Biochemist: The target is heat shock protein Hsp20 from Haloterrigena.

Target sequence: MSALRAALQDLSEDVFFDLLESEDAYLLVLDVPGVSADSLEAAVDDGRLSIEAHREKDPADDYQYLEENRSLFLDIELPLPADAVGTETEAVVERGVLELTLPKTSATGETTIDVVEEDS

Starting minibinder sequence: GYENEERIVELFKQARRAYKRAIKENYSEKAVKELASILREFVSYVGYKELLRSFKHLRKNKKFMERVMKEVQ

This is the structural model for those sequences.
């Protein structure tokens, strides 16, 4: 958790975010204007979440930039919380907002054993 | 759209891959030159300010990136 918060604090210089928690999951909300599902890739590898996005910046032909401050690419790498199930991470982007749902695991890796009776 | 958009996107992806290789190569001088070559072409399309904007949070090894950026300039 502390590593995730530190990484998000660094990110906050360029990307607004909210981090939320429920009993079953973390929710990370990122403002990504100009990004759509077609221009975003997300992956989990070795407990790290990678987000690569291409921001569509499409001014009409008769405009020239006087100031250009929004980046063309976003490349975000975040360490997942230890209790997050990275392979079950879900990503939804709509209207320039990315929502990442990070389901939690059991804290101790508890396994339930099913007990069955066989009738013949 | 950007002129040369497909190439610019590919260069960004190549830069990401080169950084991953640099980790495996323990940030060697070869890795510096490889990444710098990719970034010089990126700059030729979109400029140095865009390089700074797009790669600001990408690389955690600040010493390595300082070496790379010297080679880009």
């Amino acid at each position: 958790m502390s590593a995730l918060r530190a990484a998000l604090q660094d990110l906050s210089e360029d990307v607004f975010f909210d981090l939320l928690e429920s009993e079953d999951a973390y929710l990370l909300v990122l403002d990504v204007p100009g990004v759509s599902a077609d221009s975003l890739e997300a992956a989990v590898d070795d407990g790290r979440l990678s987000i690569e996005a291409h921001r569509e910046k499409d001014p009409a032909d008769d405009y020239q930039y006087l100031e250009e401050n929004r980046s063309l690419f976003l490349d975000i790498e975040l360490p997942l919380p230890a209790d997050a199930v990275g392979t079950e991470t879900e990503a939804v982007v709509e209207r320039g907002v990315l929502e990442l749902t990070l389901p939690k695991t059991s804290a101790t890796g508890e396994t339930t054993i099913d007990v069955v009776e066989e009738d013949s | 759209g950007y002129e040369n958009e497909e190439r610019i996107v590919e260069l960004f992806k190549q830069a990401r891959r080169a950084y991953k290789r640099a980790i495996k190569e323990n940030y060697s001088e070869k890795a510096v030159k490889e990444l710098a070559s990719i970034l010089r072409e990126f700059v030729s399309y979109v400029g140095y300010k865009e390089l700074l904007r797009s790669f600001k949070h990408l690389r955690k090894n600040k010493k390595f990136m300082e070496r790379v950026m010297k080679e880009v300039q």

Structural biologist: All the structures and binding effects we discuss are computed predictions, not measurements.

Biochemist: What happens when the binder's Arg16, in helix 1, goes to His?

Structural biologist: Arg16 forms salt bridges with the target's Glu52 and Asp75. With the swap, computed binding goes up, and this mutant becomes the baseline, the design we build on and compare against. His16 still lies against both acids and hydrogen-bonds to Glu52, while the binder's His57 gains hydrogen bonds to target Asp75 and Glu77. A compact polar ring may fit here better than a long charged chain.

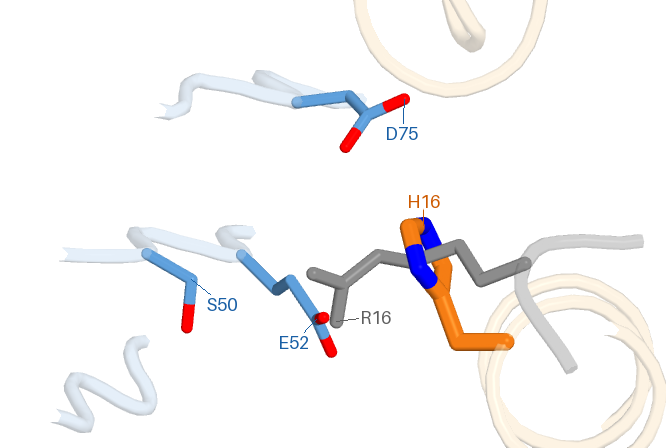
Binder Arg16 to His, with the old side chain gray, the new one orange, and target Ser50, Glu52 and Asp75 blue. Throughout, dashed lines are the polar contacts of just the one model drawn; some don't hold up in repeat predictions, and the text doesn't count them.

Biochemist: What about His57 to Ala, in helix 4?

Structural biologist: His57 touches target Asp75 and Glu77, with the hydrogen bonds just mentioned. Computed binding rises, so Ala57 joins the baseline. It makes a backbone-to-backbone hydrogen bond with Asp75 and nestles against target Ile76. The small side chain probably lets the two main chains approach.

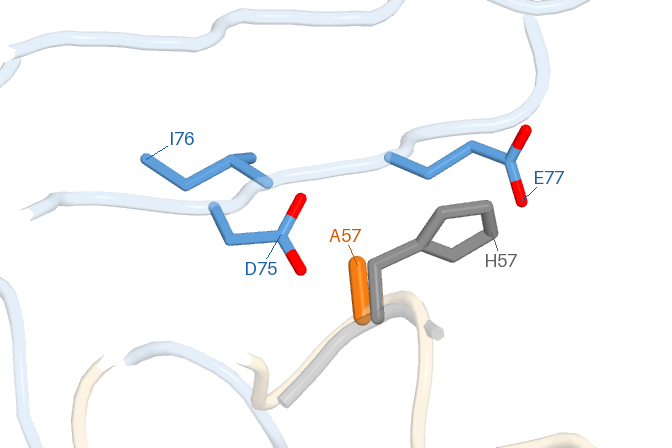
Binder His57 to Ala, beside target Asp75, Ile76 and Glu77.

Biochemist: And Val9 to Pro in helix 1, with Glu50 to Gln in helix 3?

Structural biologist: Val9 rests on the target's His54 and Phe73. Glu50 meets target Ser71 and Leu72, hydrogen-bonding to the latter's backbone. Computed binding falls sharply, and the mutant cannot be placed reliably. Proline may disrupt helix 1, but the two effects aren't separated.

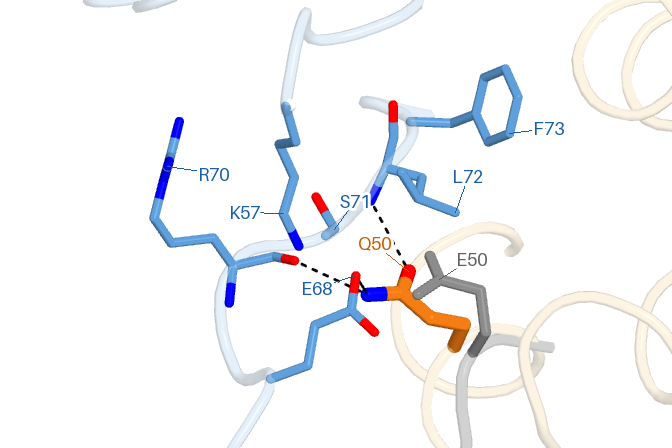
Binder Glu50 to Gln, with target residues including Glu68, Ser71 and Leu72.

Biochemist: How does Val9 to Tyr fare alone?

Structural biologist: Replacing that valine against target His54 and Phe73 lowers computed binding. Tyrosine touches the same pair, while a hydrogen bond from binder Lys49 to target Asn69 disappears. The site may prefer a compact side chain.

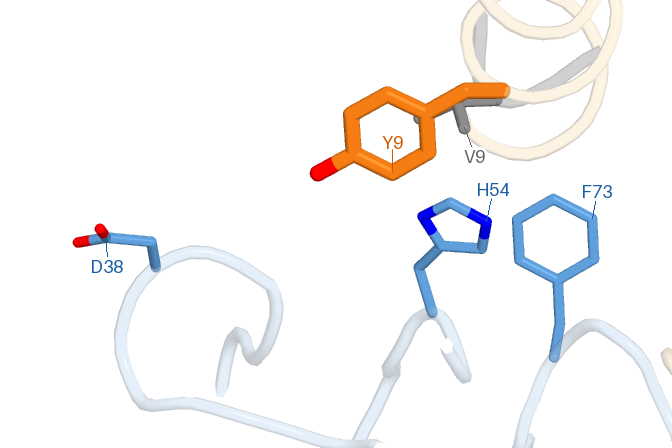
Binder Val9 to Tyr, near target Asp38, His54 and Phe73.

Biochemist: What does Val46 to Ile do, in helix 2?

Structural biologist: Val46 sits against target Leu72. Computed binding goes down steeply. Isoleucine only grazes Leu72, and despite new salt bridges elsewhere, binder Glu5 and Phe12 lose their packing with target His54 and Glu52, respectively. The extra carbon may nudge the binder out of position.

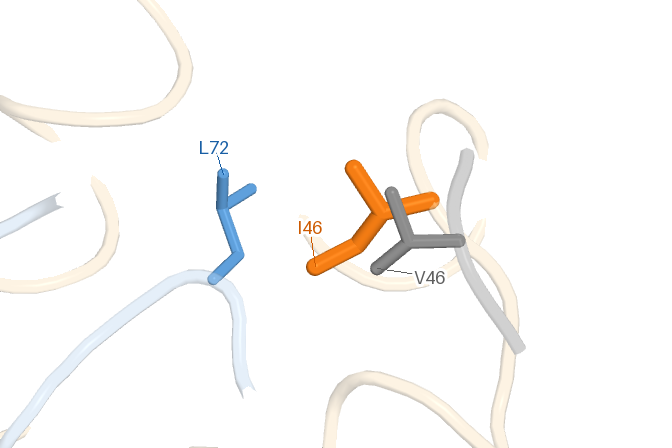
Binder Val46 to Ile, next to target Leu72.

Biochemist: Suppose helix 1 takes both Glu5 to Asn and Phe12 to Val?

Structural biologist: Glu5 hydrogen-bonds to target His54, and Phe12 covers target Glu52, Phe73 and Asp75. There is a large drop in computed binding, with no trustworthy arrangement of the complex. Both side chains shrink and may no longer reach their partners, though either could be responsible.

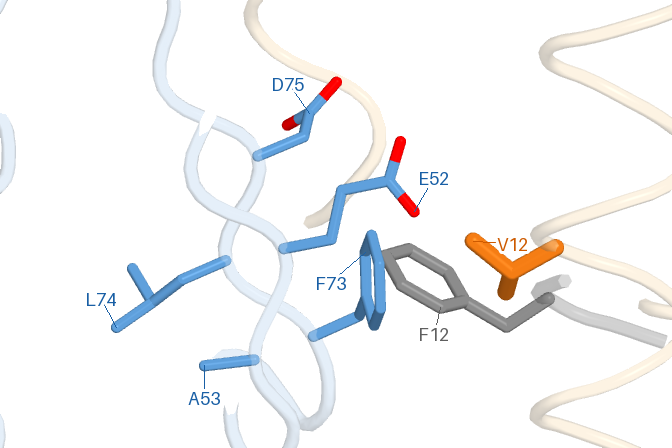
Binder Phe12 to Val, with target residues including Glu52, Phe73 and Asp75.

Biochemist: What about Ala57 to Arg?

Structural biologist: Ala57 contacts target Asp75 and Ile76, pairing its backbone with Asp75's. This swap sends computed binding far down. Arginine forms salt bridges with target Glu52 and Asp75, but the backbone hydrogen bonds vanish. Charge pairing apparently cannot replace that close approach.

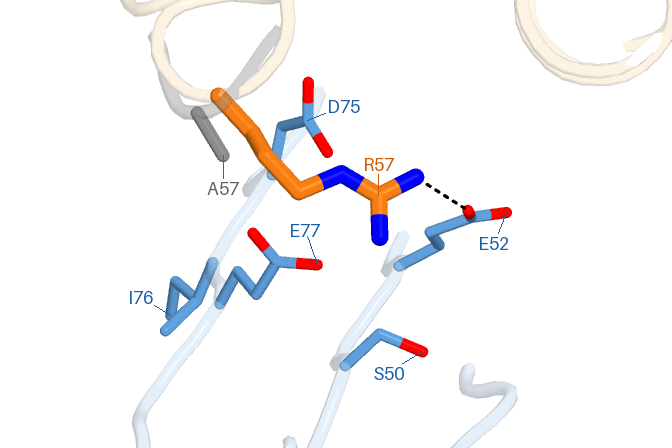
Binder Ala57 to Arg, with target residues including Glu52, Asp75 and Glu77.

Biochemist: And Lys13 to Leu in helix 1, plus Lys56 to His in helix 4?

Structural biologist: Lys13 just brushes target Glu41, while Lys56 has a salt bridge to target Asp14. Computed binding drops heavily. Leu13 stays marginal, and His56 touches target Leu11 and hydrogen-bonds to Asp14. Binder Arg59 takes over the salt bridge, but Ala57 loses its packing. Helix 4 may be shifting, although neither swap is tested alone.

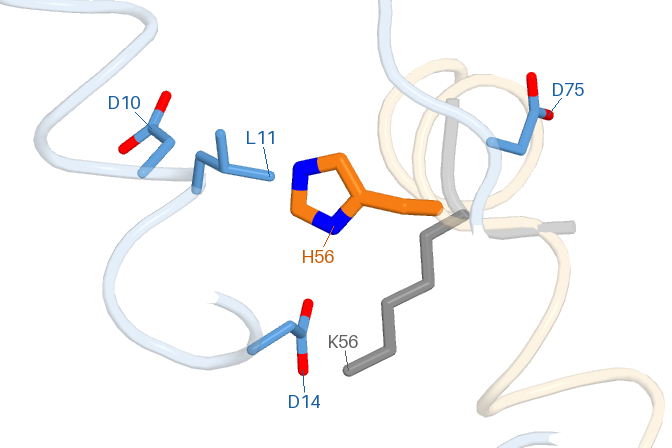
Binder Lys56 to His, near target Asp10, Leu11, Asp14 and Asp75.

Biochemist: What comes of Ser54 to Ile, in helix 3?

Structural biologist: Ser54 lies against target Phe73 and hydrogen-bonds to its backbone. Computed binding plunges, and the binder's placement becomes uncertain. Isoleucine lacks the hydroxyl for that bond, and its bulk probably crowds the target's strand.

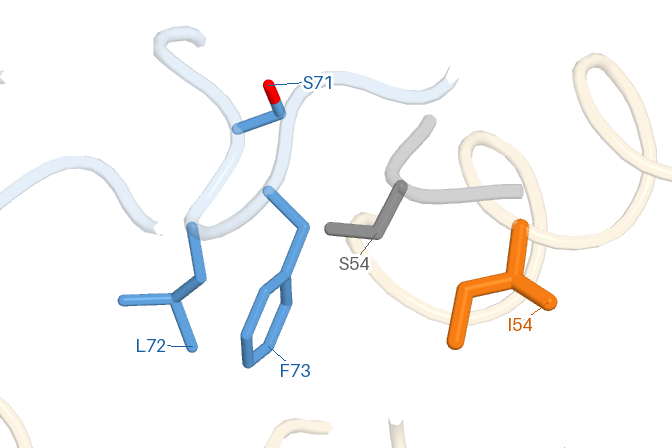
Binder Ser54 to Ile, overlaid on the baseline's pose beside target Ser71, Leu72 and Phe73.

Biochemist: How about Tyr2 to Arg in the opening loop, with Leu58 to Met in helix 4?

Structural biologist: Tyr2 touches target Leu72 and hydrogen-bonds to target Glu68, and Leu58's backbone bonds to target Asp75. Computed binding goes up, and both swaps enter the baseline. Arg2 keeps the Leu72 contact and forms a salt bridge with Glu68, despite the target's positive Lys57 nearby. Met58 keeps the backbone bond. The salt bridge may help, but the gain belongs to the pair.

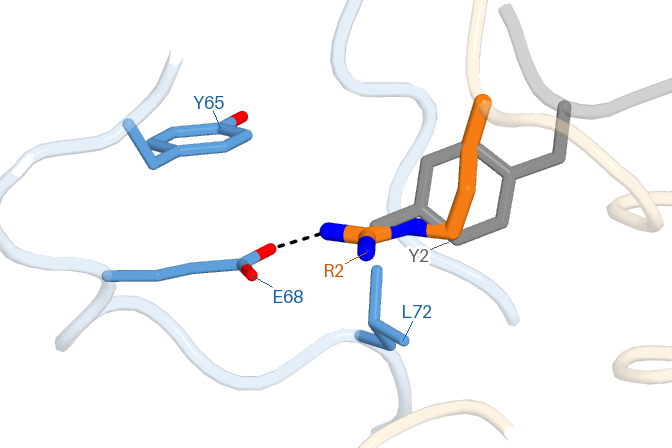
Binder Tyr2 to Arg, beside target Tyr65, Glu68 and Leu72.

Biochemist: What if Arg2 goes back to Tyr and His16 back to Arg?

Structural biologist: Arg2 pairs with target Glu68, and His16 lies on target Glu52 and Asp75. Computed binding ends up far lower. Tyr2 trades the salt bridge for a hydrogen bond, while Arg16 bridges to both acids and further salt bridges appear elsewhere. The contacts don't readily explain a loss this large.

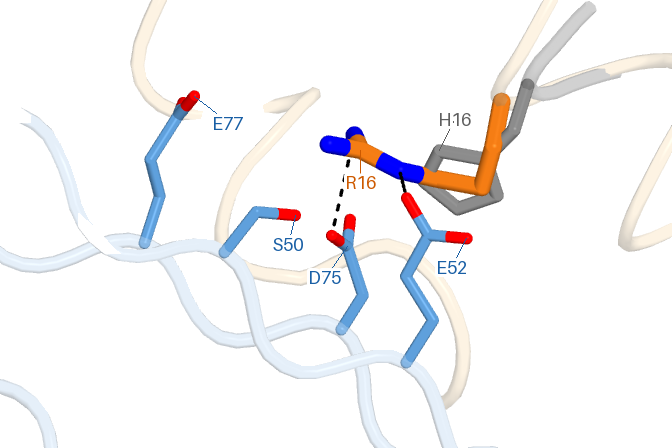
Binder His16 to Arg, near target Ser50, Glu52, Asp75 and Glu77.

Biochemist: And Phe12 to Met together with Ala57 to Leu?

Structural biologist: In this baseline, Phe12 touches target Glu52 and Phe73, and Ala57 fits along target Asp75 to Glu77. The pair cuts computed binding severely. Met12 retains only Phe73, and Leu57 only Asp75, without the backbone bonds. Losing the ring, enlarging the alanine, or both could account for it.

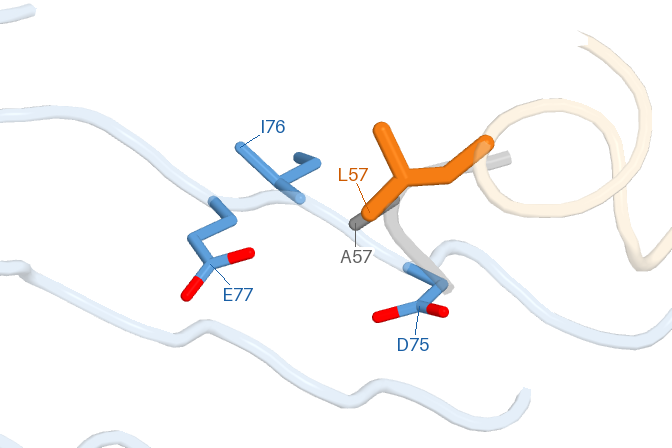
Binder Ala57 to Leu, alongside target Asp75, Ile76 and Glu77.

Biochemist: What does His16 to Gly do?

Structural biologist: His16 contacts target Asp75 and hydrogen-bonds to target Glu52. Without it, computed binding goes down a long way. Glycine hardly reaches Glu52 and may also loosen the helix. This suggests histidine contributes something beyond being shorter than arginine.

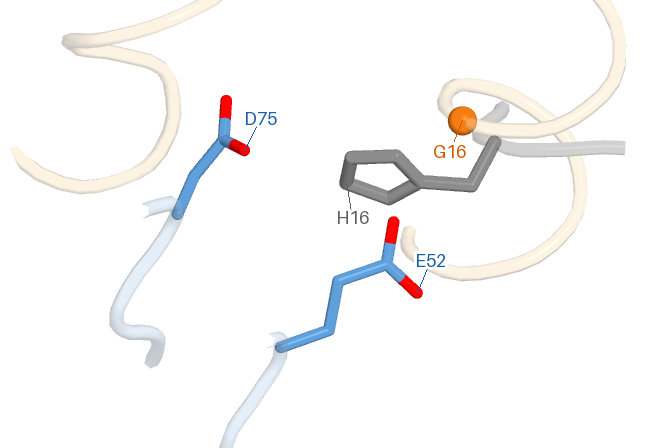
Binder His16 to Gly, opposite target Glu52 and Asp75.

Biochemist: How does Ser54 to Met compare with the baseline?

Structural biologist: This replaces the serine bonded to the backbone of target Phe73. Computed binding is far lower, and no dependable docking emerges. Since flexible methionine suffers as branched isoleucine does, the site probably needs small size, a hydroxyl, or both.

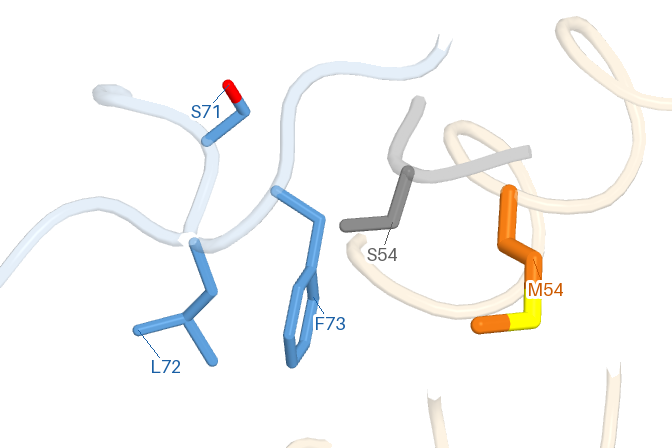
Binder Ser54 to Met, with target Ser71, Leu72 and Phe73.

Biochemist: What about Arg53 to Ala in helix 3, combined with Ala57 to Pro?

Structural biologist: Arg53 lies along the target's loop at Asn69 and Ser71 and bonds to its backbone at Glu68. Ala57 has its backbone bonds to target Asp75. Computed binding falls steeply. Ala53 scarcely meets Ser71, and Pro57 keeps the packing but loses the bonds, as expected without a backbone NH. Binder Ser54 and Met58 lose their hydrogen bonds too. Either swap could contribute.

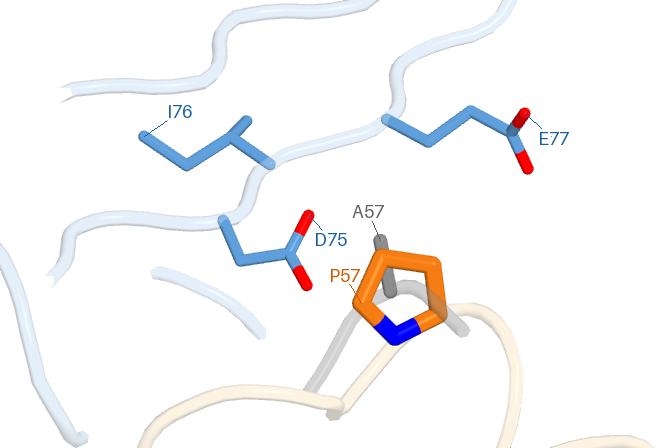
Binder Ala57 to Pro, next to target Asp75, Ile76 and Glu77.

Biochemist: And the mutant with Phe12 to Trp and His16 to Gln?

Structural biologist: Between them, the old residues cover target Glu52, Phe73 and Asp75. Computed binding declines greatly. Trp12 spreads onto target Leu74 and Asp75, and Gln16 bonds to Asp75 instead of Glu52, but binder Ala57 loses its backbone pairing. The larger ring might pry helix 4 away, though glutamine's share is unknown.

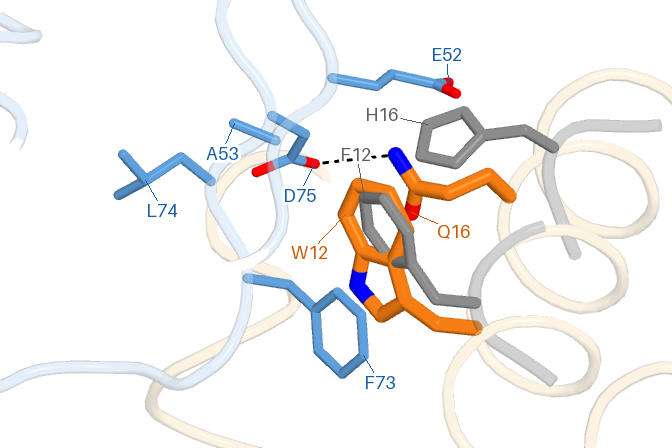
Binder Phe12 to Trp and His16 to Gln, with target residues including Glu52, Phe73, Leu74 and Asp75.

Biochemist: What happens with Phe42 to Trp, in helix 2?

Structural biologist: Phe42 leans on target Phe73. Computed binding goes down. Tryptophan touches the same residue, so the contacts offer no clear explanation.

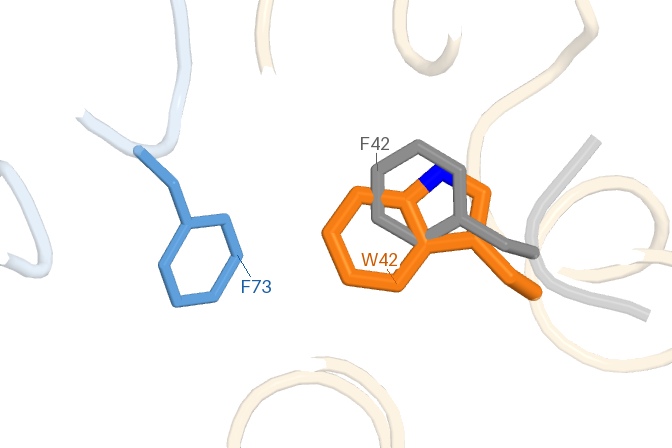
Binder Phe42 to Trp, beside target Phe73.

Biochemist: And Glu5 to Tyr?

Structural biologist: Glu5 both rests against target His54 and hydrogen-bonds to it. The swap reduces computed binding. Tyrosine keeps the packing without the hydrogen bond, which is the likely cost.

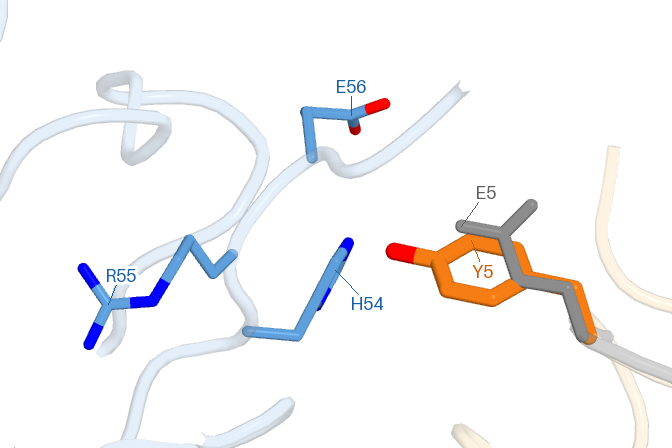
Binder Glu5 to Tyr, near target His54, Arg55 and Glu56.

Biochemist: How about Phe12 to Tyr with His16 to Arg?

Structural biologist: Phe12 sits on target Glu52 and Phe73, and His16 on target Glu52 and Asp75. Computed binding drops sharply. Tyr12 adds a hydrogen bond to the backbone of target Leu74, and Arg16 forms salt bridges with both acids. A poorer fit for arginine would agree with the earlier mutants, but tyrosine's effect isn't isolated.

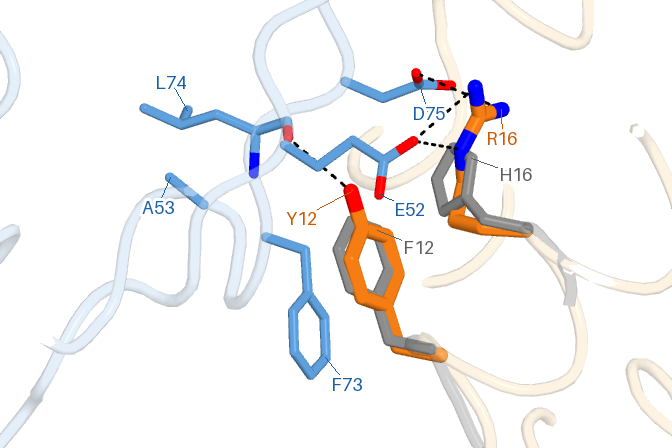
Binder Phe12 to Tyr and His16 to Arg, with target residues including Glu52, Phe73, Leu74 and Asp75.

Biochemist: Which design comes out best overall?

Structural biologist: The one carrying Tyr2 to Arg, Arg16 to His, His57 to Ala and Leu58 to Met. Its computed binding is far above the starting design's, and its interface is predicted with confidence.

Final sequence: GRENEERIVELFKQAHRAYKRAIKENYSEKAVKELASILREFVSYVGYKELLRSFKAMRKNKKFMERVMKEVQ

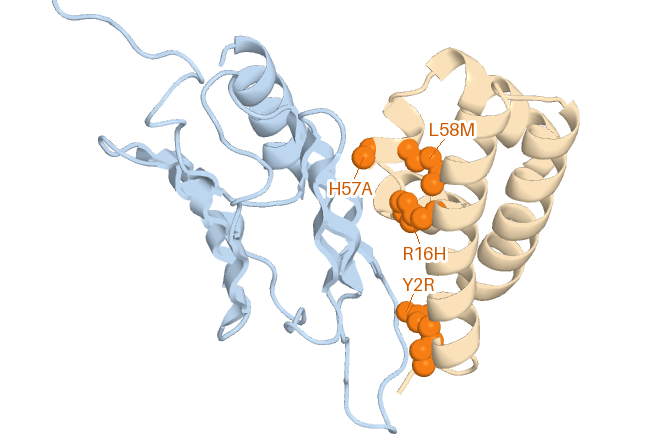
The whole final complex, with the target pale blue, the binder pale orange and the side chains that differ from the start as orange spheres.

Biochemist: So what does this target want from a binder?

Structural biologist: The predictions favor a snug hydrophobic fit around the target's Leu72 and Phe73, supplied by the binder's Ile8, Val9, Phe12, Phe42 and Val46. They also favor hydrogen bonds to the target's backbone, from Glu50 to Leu72, Ser54 to Phe73 and Ala57 to Asp75. Binder positions 54 and 57 seem to need small residues, probably with a hydroxyl at 54 and a free backbone NH at 57.

Around that center, they prefer His16 against target Glu52 and Asp75, and Glu5 bonded to target His54. The best design also pairs Arg2 with target Glu68 and Lys56 with target Asp14, and includes Arg53 and Met58, though those four positions change only in double mutants.

They argue against extra bulk at binder positions 9, 42, 46, 54 and 57, against glycine at 16, and probably against proline in the contacting helices. Arginine at 16 or 57 is disfavored despite the nearby acids: in these models, close fit appears to matter more than added salt bridges.